User: A glutamate on one strand of my target, a bacterial BrnT family toxin, lends its backbone to hydrogen bonds with a nanobody.

Target: MECEWNPAKNDSNIAHHGIDFEDARRIFDGLVLERIDDRFDYGEERIIAIGVVDGRELYVVYTMREERRRIISARRVTRYEREAYYQALGG

Starting nanobody: EVQLQASGGGLVQAGGSLRLSCAASGRTSNIYATAWFRQAPGKEREFVTAIIVEGGWSSYTDSVKGRFTISRDNAKNTVYLEMNSLKPEDTAVYYCATTGKERGGMGTSRERYSYWGQGTQVTVSS

Here is the predicted structure of the unmutated complex.
Amino acid sequence: MECEWNPAKNDSNIAHHGIDFEDARRIFDGLVLERIDDRFDYGEERIIAIGVVDGRELYVVYTMREERRRIISARRVTRYEREAYYQALGG
Amino acid sequence: EVQLQASGGGLVQAGGSLRLSCAASGRTSNIYATAWFRQAPGKEREFVTAIIVEGGWSSYTDSVKGRFTISRDNAKNTVYLEMNSLKPEDTAVYYCATTGKERGGMGTSRERYSYWGQGTQVTVSS
């Protein structure tokens, strides 16, 4: 499945989180934990995904555009999120 | 001692939708995760998706991402699989299975899952 994004959003994400969406999209090559982001009414369905790229655990927010993922933000996971991810993998 | 009842299979045209249900009974408080696996004729049983009871985290195999959605109704101890944009290659017997809290996990290996339901047939025609 392909990914897409707003280049200005990617630039902002690099500035604030140090994460390039080109790297973040690679979490989808492995096991990913997902859930609906229901913290706010975004006017669209946003999905939270946790996965790993190059030994780094990332928290990625995206929305579906037809059969493509539109990445909205990416950051490193918190300690709690990292622990939940590895518990789901079985240890 | 968990019993699982999978239902909701049937025949559907390509591009159509189905909703599968996996109702759990017995010692349901011990369930950590519920998964759907599927088995096409002549193939190995393969992981499709799973959901963790606490927190609602889920995972999907690549071929169903964006088309299938797993969810859980805690009050009914029932897990659902919403299947949209169905393709002939989704044709299979679908099984639900659970892991217990002692082991945890929702890995893609069928050996990790302790309790299994009977399968429900999904057939997608051209």

How do they meet?

Advisor: The structures and binding outcomes here are all computed, not measured. Numbering the nanobody sequentially, its CDR2 lies along that strand, with Ser58 bonded to target Glu34 and Trp57 against target Leu33, Glu34, Arg35, Ile48 and Ile50. At a nearby target helix, binder Tyr32 touches Gln87 and binder Met106 bonds to the Ala88 backbone.

User: I'm planning to introduce Gly105Arg and Gly107Ala. What happens to binding?

Advisor: Predicted binding decreases. Both CDR3 glycines graze target Ala88, and Gly105 also brushes Gln87 and Gly90. The mutant has no reliable placement, so its contacts can't explain the loss.

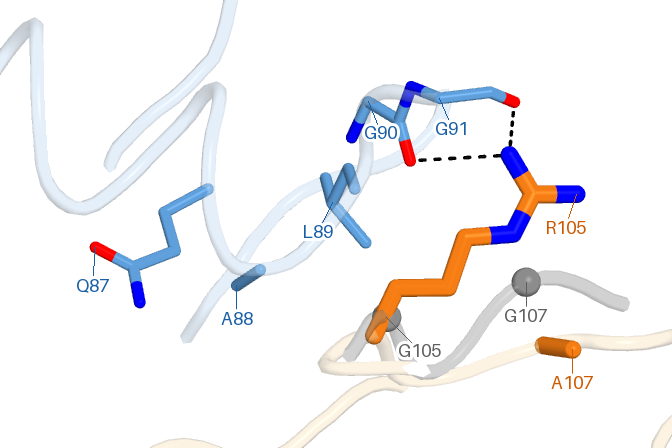
Gly105Arg and Gly107Ala near target Gln87, Ala88 and Gly90, with old side chains gray, new ones orange and target residues blue. The close-ups each come from a single predicted structure, whose polar contacts are dashed; the text follows the consensus of the predictions, so the two can differ.

User: In which direction do Ser59Trp and Arg112Tyr push binding?

Advisor: Sharply downward, in the prediction. Ser59 in CDR2 hydrogen-bonds to the target's Val32 backbone, and Arg112 in CDR3 skims target Gly90. With aromatics in their place the docking becomes uncertain, and either could be responsible.

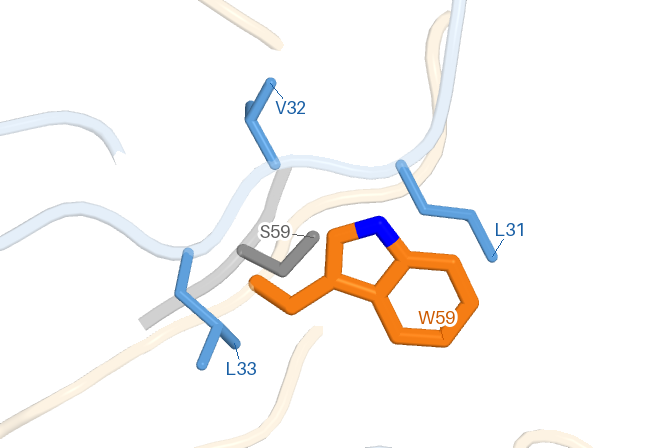
Ser59Trp beside target Leu31, Val32 and Leu33.

User: Are Gly105Lys and Gly107Pro likely to strengthen binding?

Advisor: No, they are predicted to weaken it greatly. The glycines' light touch on the target helix gives way to no dependable arrangement. Proline restricts the backbone and might distort CDR3, though lysine could contribute too.

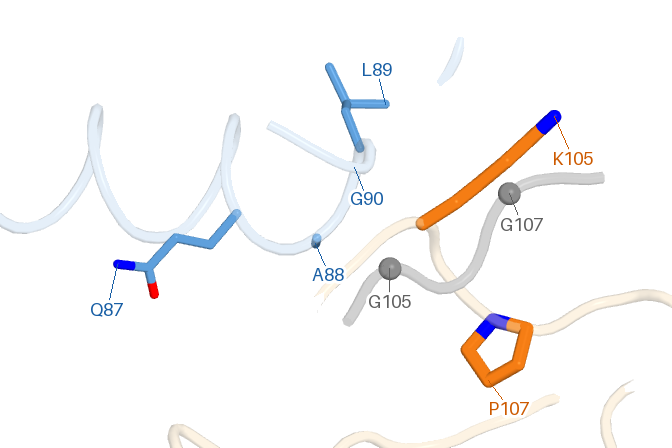
Gly105Lys and Gly107Pro near target Gln87, Ala88 and Gly90.

User: Does the mutant with Trp57Met and Ser59Ile show enhanced affinity over the best design so far?

Advisor: No, predicted affinity is greatly diminished. It gives up both the broad ring covering target Leu33, Ile48 and Ile50 and the hydroxyl reaching Val32. Hydrophobic replacements don't yield a trustworthy complex here.

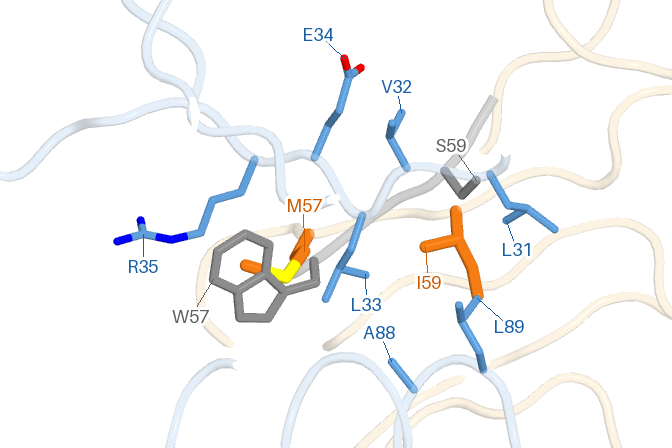
Trp57Met and Ser59Ile along target Val32, Leu33, Glu34 and Arg35.

User: Would Gly55Tyr with Ser58Ala make a stronger or a weaker candidate?

Advisor: Weaker, the model suggests. In CDR2, the Gly55 backbone bonds to target Arg35, while Ser58 holds the Glu34 backbone through both its backbone and its hydroxyl. Alanine lacks that hydroxyl, but the mutant's position is too uncertain to assign blame.

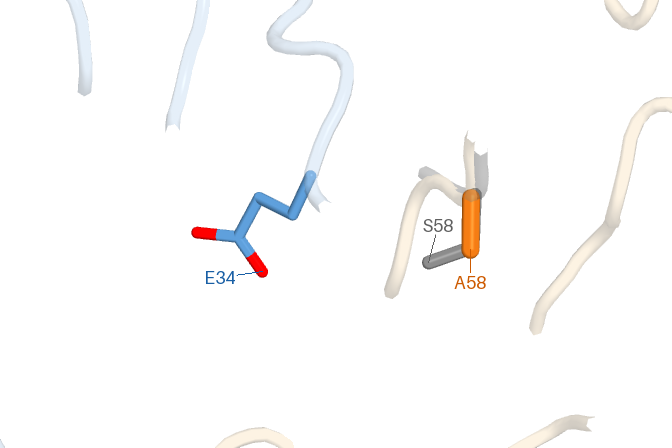
Ser58Ala beside target Glu34.

User: What happens to binding with Ser59Asn and Gly107Arg?

Advisor: It is predicted to decrease. Asparagine could in principle replace serine's bond to target Val32, while arginine adds bulk beside Ala88. No convincing complex emerges to show how either sits.

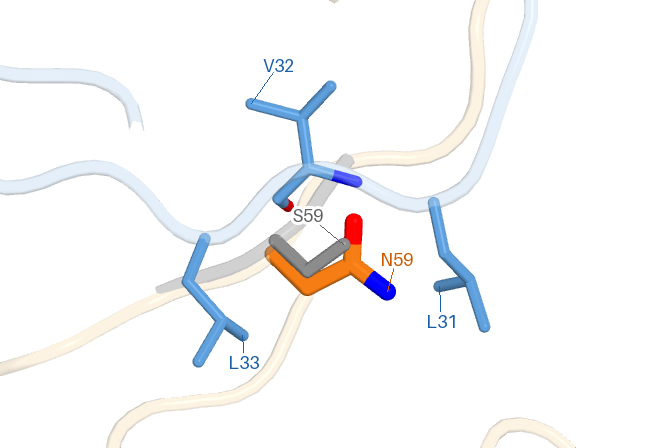
Ser59Asn near target Leu31, Val32 and Leu33.

User: Which way do Ser58Thr and Ser59Gly push binding?

Advisor: Far downward, as modelled, with the docking unresolved. The serines bond to the backbones of target Glu34 and Val32. Threonine keeps a hydroxyl but adds a branch, and glycine drops the side chain, so both bonds could be at risk.

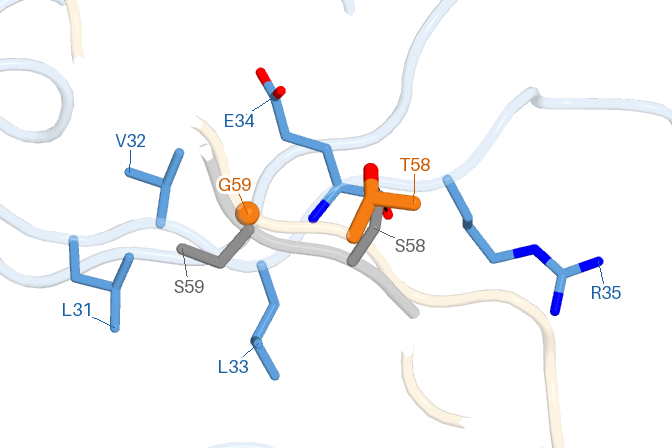
Ser58Thr and Ser59Gly along target Val32, Leu33 and Glu34.

User: Are Gly105Ile and Arg112Phe likely to strengthen it?

Advisor: No, the prediction is weaker binding. Both original residues only brush the target around Gly90, and their greasy replacements leave the nanobody without a clear seat. The cause is unclear.

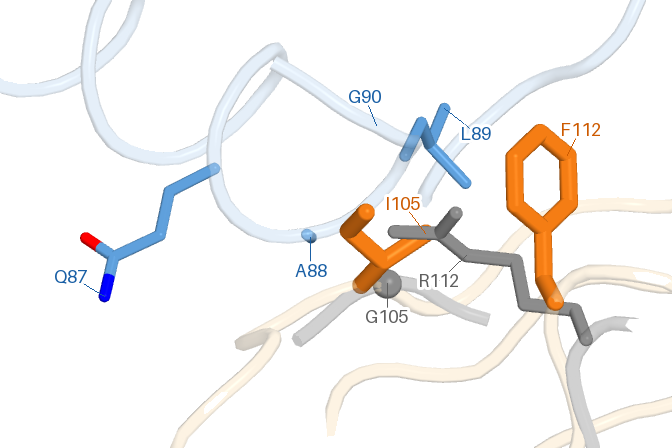
Gly105Ile and Arg112Phe near target Gln87, Ala88 and Gly90.

User: Does Ser59Arg alone enhance affinity?

Advisor: No, predicted affinity is comparable. The bond to target Val32 becomes glancing contact with Leu31, Val32, Leu33 and Leu89. Binder Arg112 gains contact with target Gly91, while binder Tyr32 leaves Gln87. These may cancel out, and the starting nanobody remains the best design so far.

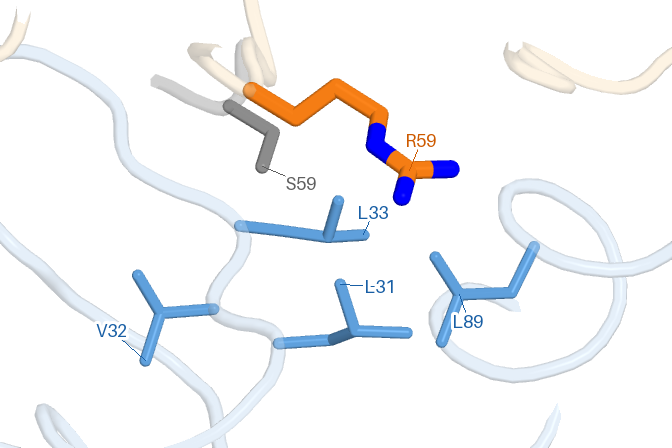
Ser59Arg among target Leu31, Val32, Leu33 and Leu89.

User: Would Ser58Tyr with Ser114Gly be stronger or weaker?

Advisor: Much stronger, by prediction, and both changes are carried forward. Tyr58 keeps the backbone pairing with target Glu34 and trades serine's hydroxyl bond for packing against Glu34 and Arg35, whose long side chains can support a ring. Binder Met106 and Thr108 gain contact with target Leu89 and Leu31 respectively, though Tyr32 loses Gln87. Position 114 in CDR3 has no lasting target contact either way, but an indirect effect is possible.

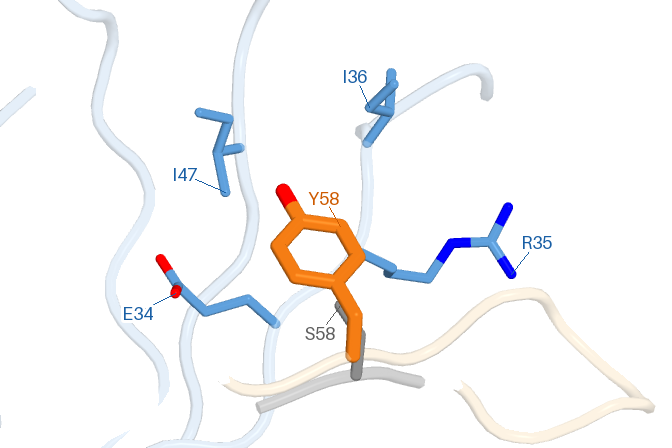
Ser58Tyr beside target Glu34, Arg35 and Ile36.

User: From that design, I'm planning Tyr58Asn. What happens?

Advisor: Predicted binding drops steeply. Asparagine keeps the pairing and contact with target Glu34, even adding a bond to its backbone. But it no longer lies against Arg35, and binder Met106 loses Leu89. This suggests the ring's coverage is worth more than another hydrogen bond.

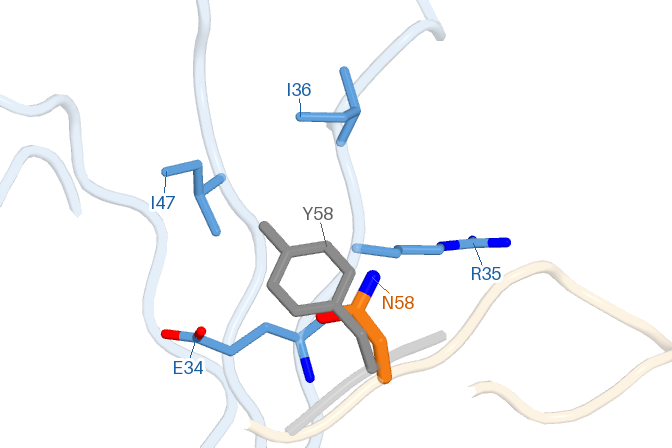
Tyr58Asn beside target Glu34 and Arg35.

User: In which direction does Ser59Arg push binding in this background?

Advisor: Upward, in the model, so it joins the best design so far. Arginine swaps the bond to target Val32 for light contact with Leu31, Val32 and Leu89. Binder Tyr32 regains Gln87, while Met106 and Thr108 lose their leucine contacts. That hardly explains the gain, but it shows that a change neutral in one background can help in another.

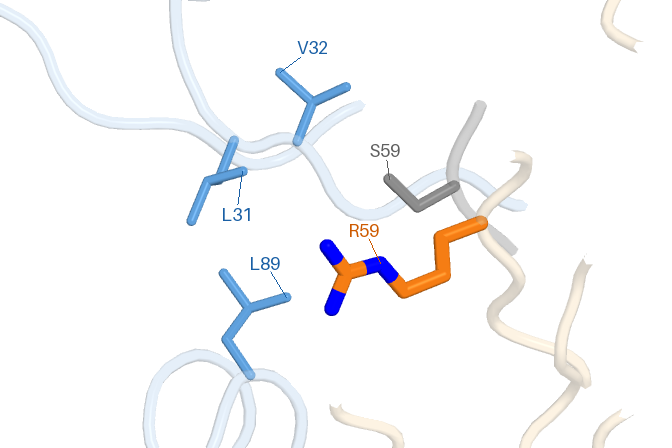
Ser59Arg near target Leu31, Val32 and Leu89.

User: Is Tyr32Phe likely to strengthen binding?

Advisor: No, it is expected to weaken it. Either ring at this CDR1 position rests against target Gln87 and Ala88. The missing hydroxyl seems to matter, although the contacts don't reveal why.

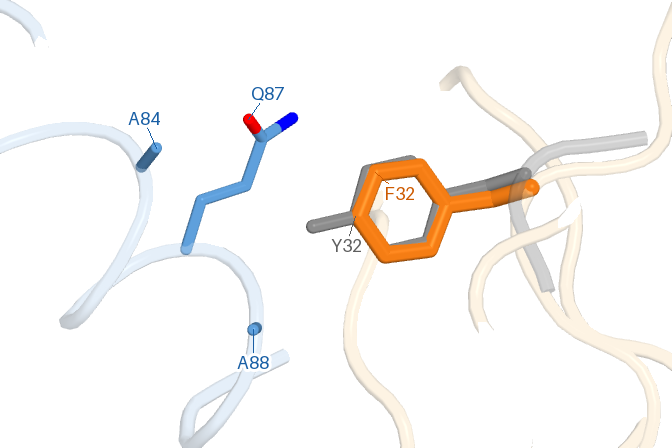
Tyr32Phe beside target Ala84, Gln87 and Ala88.

User: Do Trp57Asn and Arg112Lys enhance affinity?

Advisor: No, computed affinity is far lower, and the mutant can't be placed reliably. Small, polar asparagine seems a poor cover for target Leu33, Ile48 and Ile50. However, Arg112 bonds to the target's Gly90 backbone in the best design so far, so its replacement may also cost something.

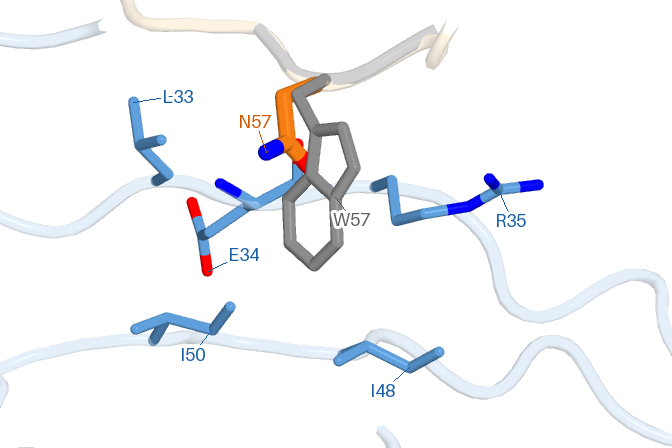
Trp57Asn, laid onto the earlier design's pose, near target Leu33, Ile48 and Ile50.

User: Would Trp57Tyr be a stronger or a weaker candidate?

Advisor: Much weaker, according to the prediction. Tyrosine still meets target Leu33, Glu34, Arg35 and Ile50 but loses Ile48, and a new bond from binder Tyr32 to the Ala88 backbone doesn't compensate. The patch apparently needs tryptophan's larger double ring.

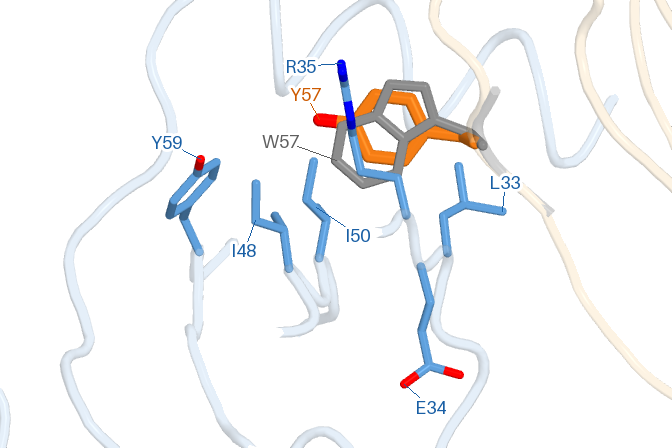
Trp57Tyr against target Leu33, Arg35, Ile48 and Ile50.

User: What if I introduce Tyr32Leu and Gly55Tyr?

Advisor: Predicted binding decreases greatly. Leu32 loses tyrosine's steady contact with target Gln87 and Ala88, while position 55 keeps its backbone bond to Arg35. That points toward leucine, without clearing Tyr55.

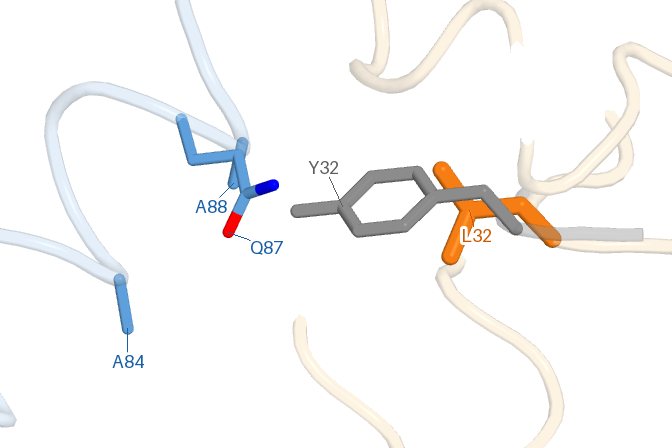
Tyr32Leu near target Ala84, Gln87 and Ala88.

User: Where does Tyr58Glu push binding?

Advisor: Steeply downward, as computed. The backbone pairing with target Glu34 survives, but the packing against Glu34 and Arg35 disappears. Glutamate forms no salt bridge with Arg35, and Glu34 may repel it.

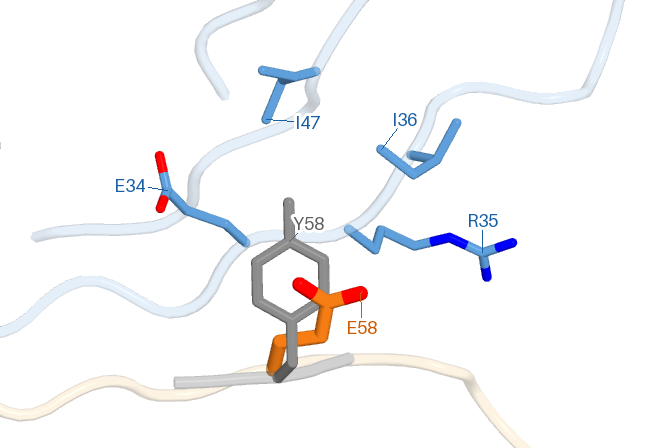
Tyr58Glu beside target Glu34 and Arg35.

User: Is Lys101Gly likely to strengthen binding?

Advisor: No, a large loss is predicted. Lys101 in CDR3 only grazes target Gln87, and glycine has no persistent contact. So little contact can't account for the drop; perhaps lysine helps shape the loop.

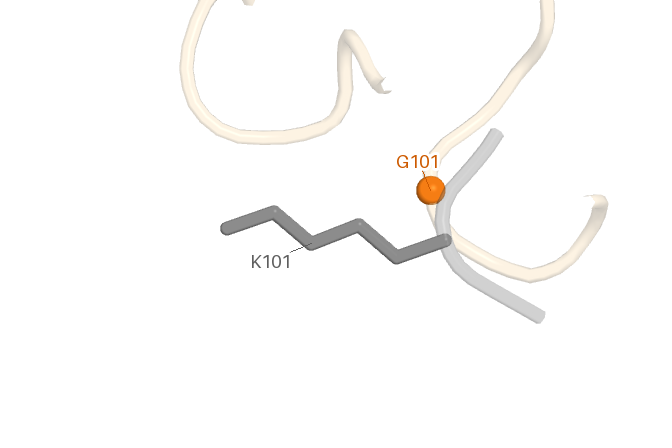
Lys101Gly, with no target residue close enough to be drawn.

User: Does the mutant with Gly55Asp and Gly105Ser show enhanced affinity?

Advisor: Yes, predicted affinity is enhanced, and both are kept. Asp55 retains the backbone bond to target Arg35 and may suit its positive charge, though no salt bridge appears. Ser105 only skims Gln87, Ala88 and Gly90, losing the backbone bond that glycine makes with Gln87 in the preceding design. Binder Arg59 settles against target Leu33, while Arg112 loses its Gly90 bond. Neither change can be credited alone.

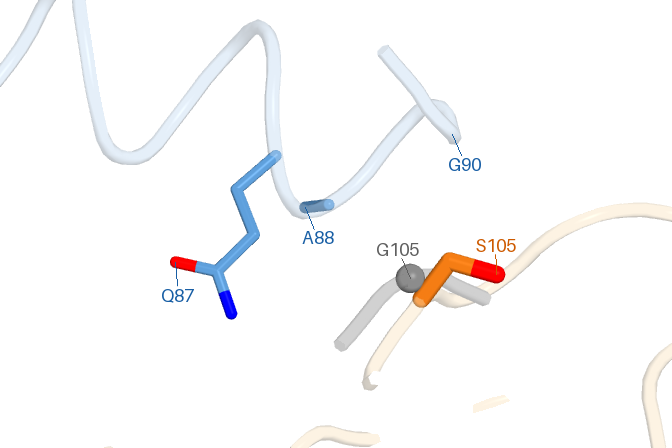
Gly105Ser near target Gln87, Ala88 and Gly90.

User: Which design is best overall?

Advisor: That one, carrying Gly55Asp, Ser58Tyr, Ser59Arg, Gly105Ser and Ser114Gly. Its interface is confidently modelled, and it is predicted to bind far better than the start.

Final nanobody: EVQLQASGGGLVQAGGSLRLSCAASGRTSNIYATAWFRQAPGKEREFVTAIIVEDGWYRYTDSVKGRFTISRDNAKNTVYLEMNSLKPEDTAVYYCATTGKERGSMGTSRERYGYWGQGTQVTVSS

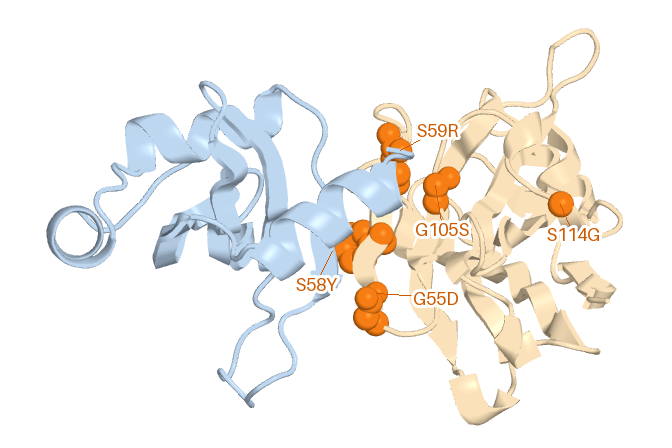
The final complex, with the target pale blue, the binder pale orange and side chains that differ from the start as orange spheres.

User: What does this target want from a binder?

Advisor: The predictions favor large aromatics along its strand: Trp57 over target Leu33, Ile48 and Ile50, and Tyr58 against Glu34 and Arg35. Backbone bonds from binder positions 55, 58 and 106 hold target Arg35, Glu34 and Ala88 respectively, and framework Lys65 forms a salt bridge with Glu34, despite lying near the like-charged target Arg69. They also favor Tyr32 at target Gln87, Lys101 in CDR3 and, in the Tyr58 and Gly114 background, Arg59. Asp55 and Ser105 are supported only as a pair.

They disfavor shrinking Trp57, putting asparagine or glutamate in place of Tyr58, removing Tyr32's hydroxyl and stripping Lys101 to glycine. Bulky residues at 105 and replacements for Gly107 or Arg112 also fare poorly, though only ever alongside another change.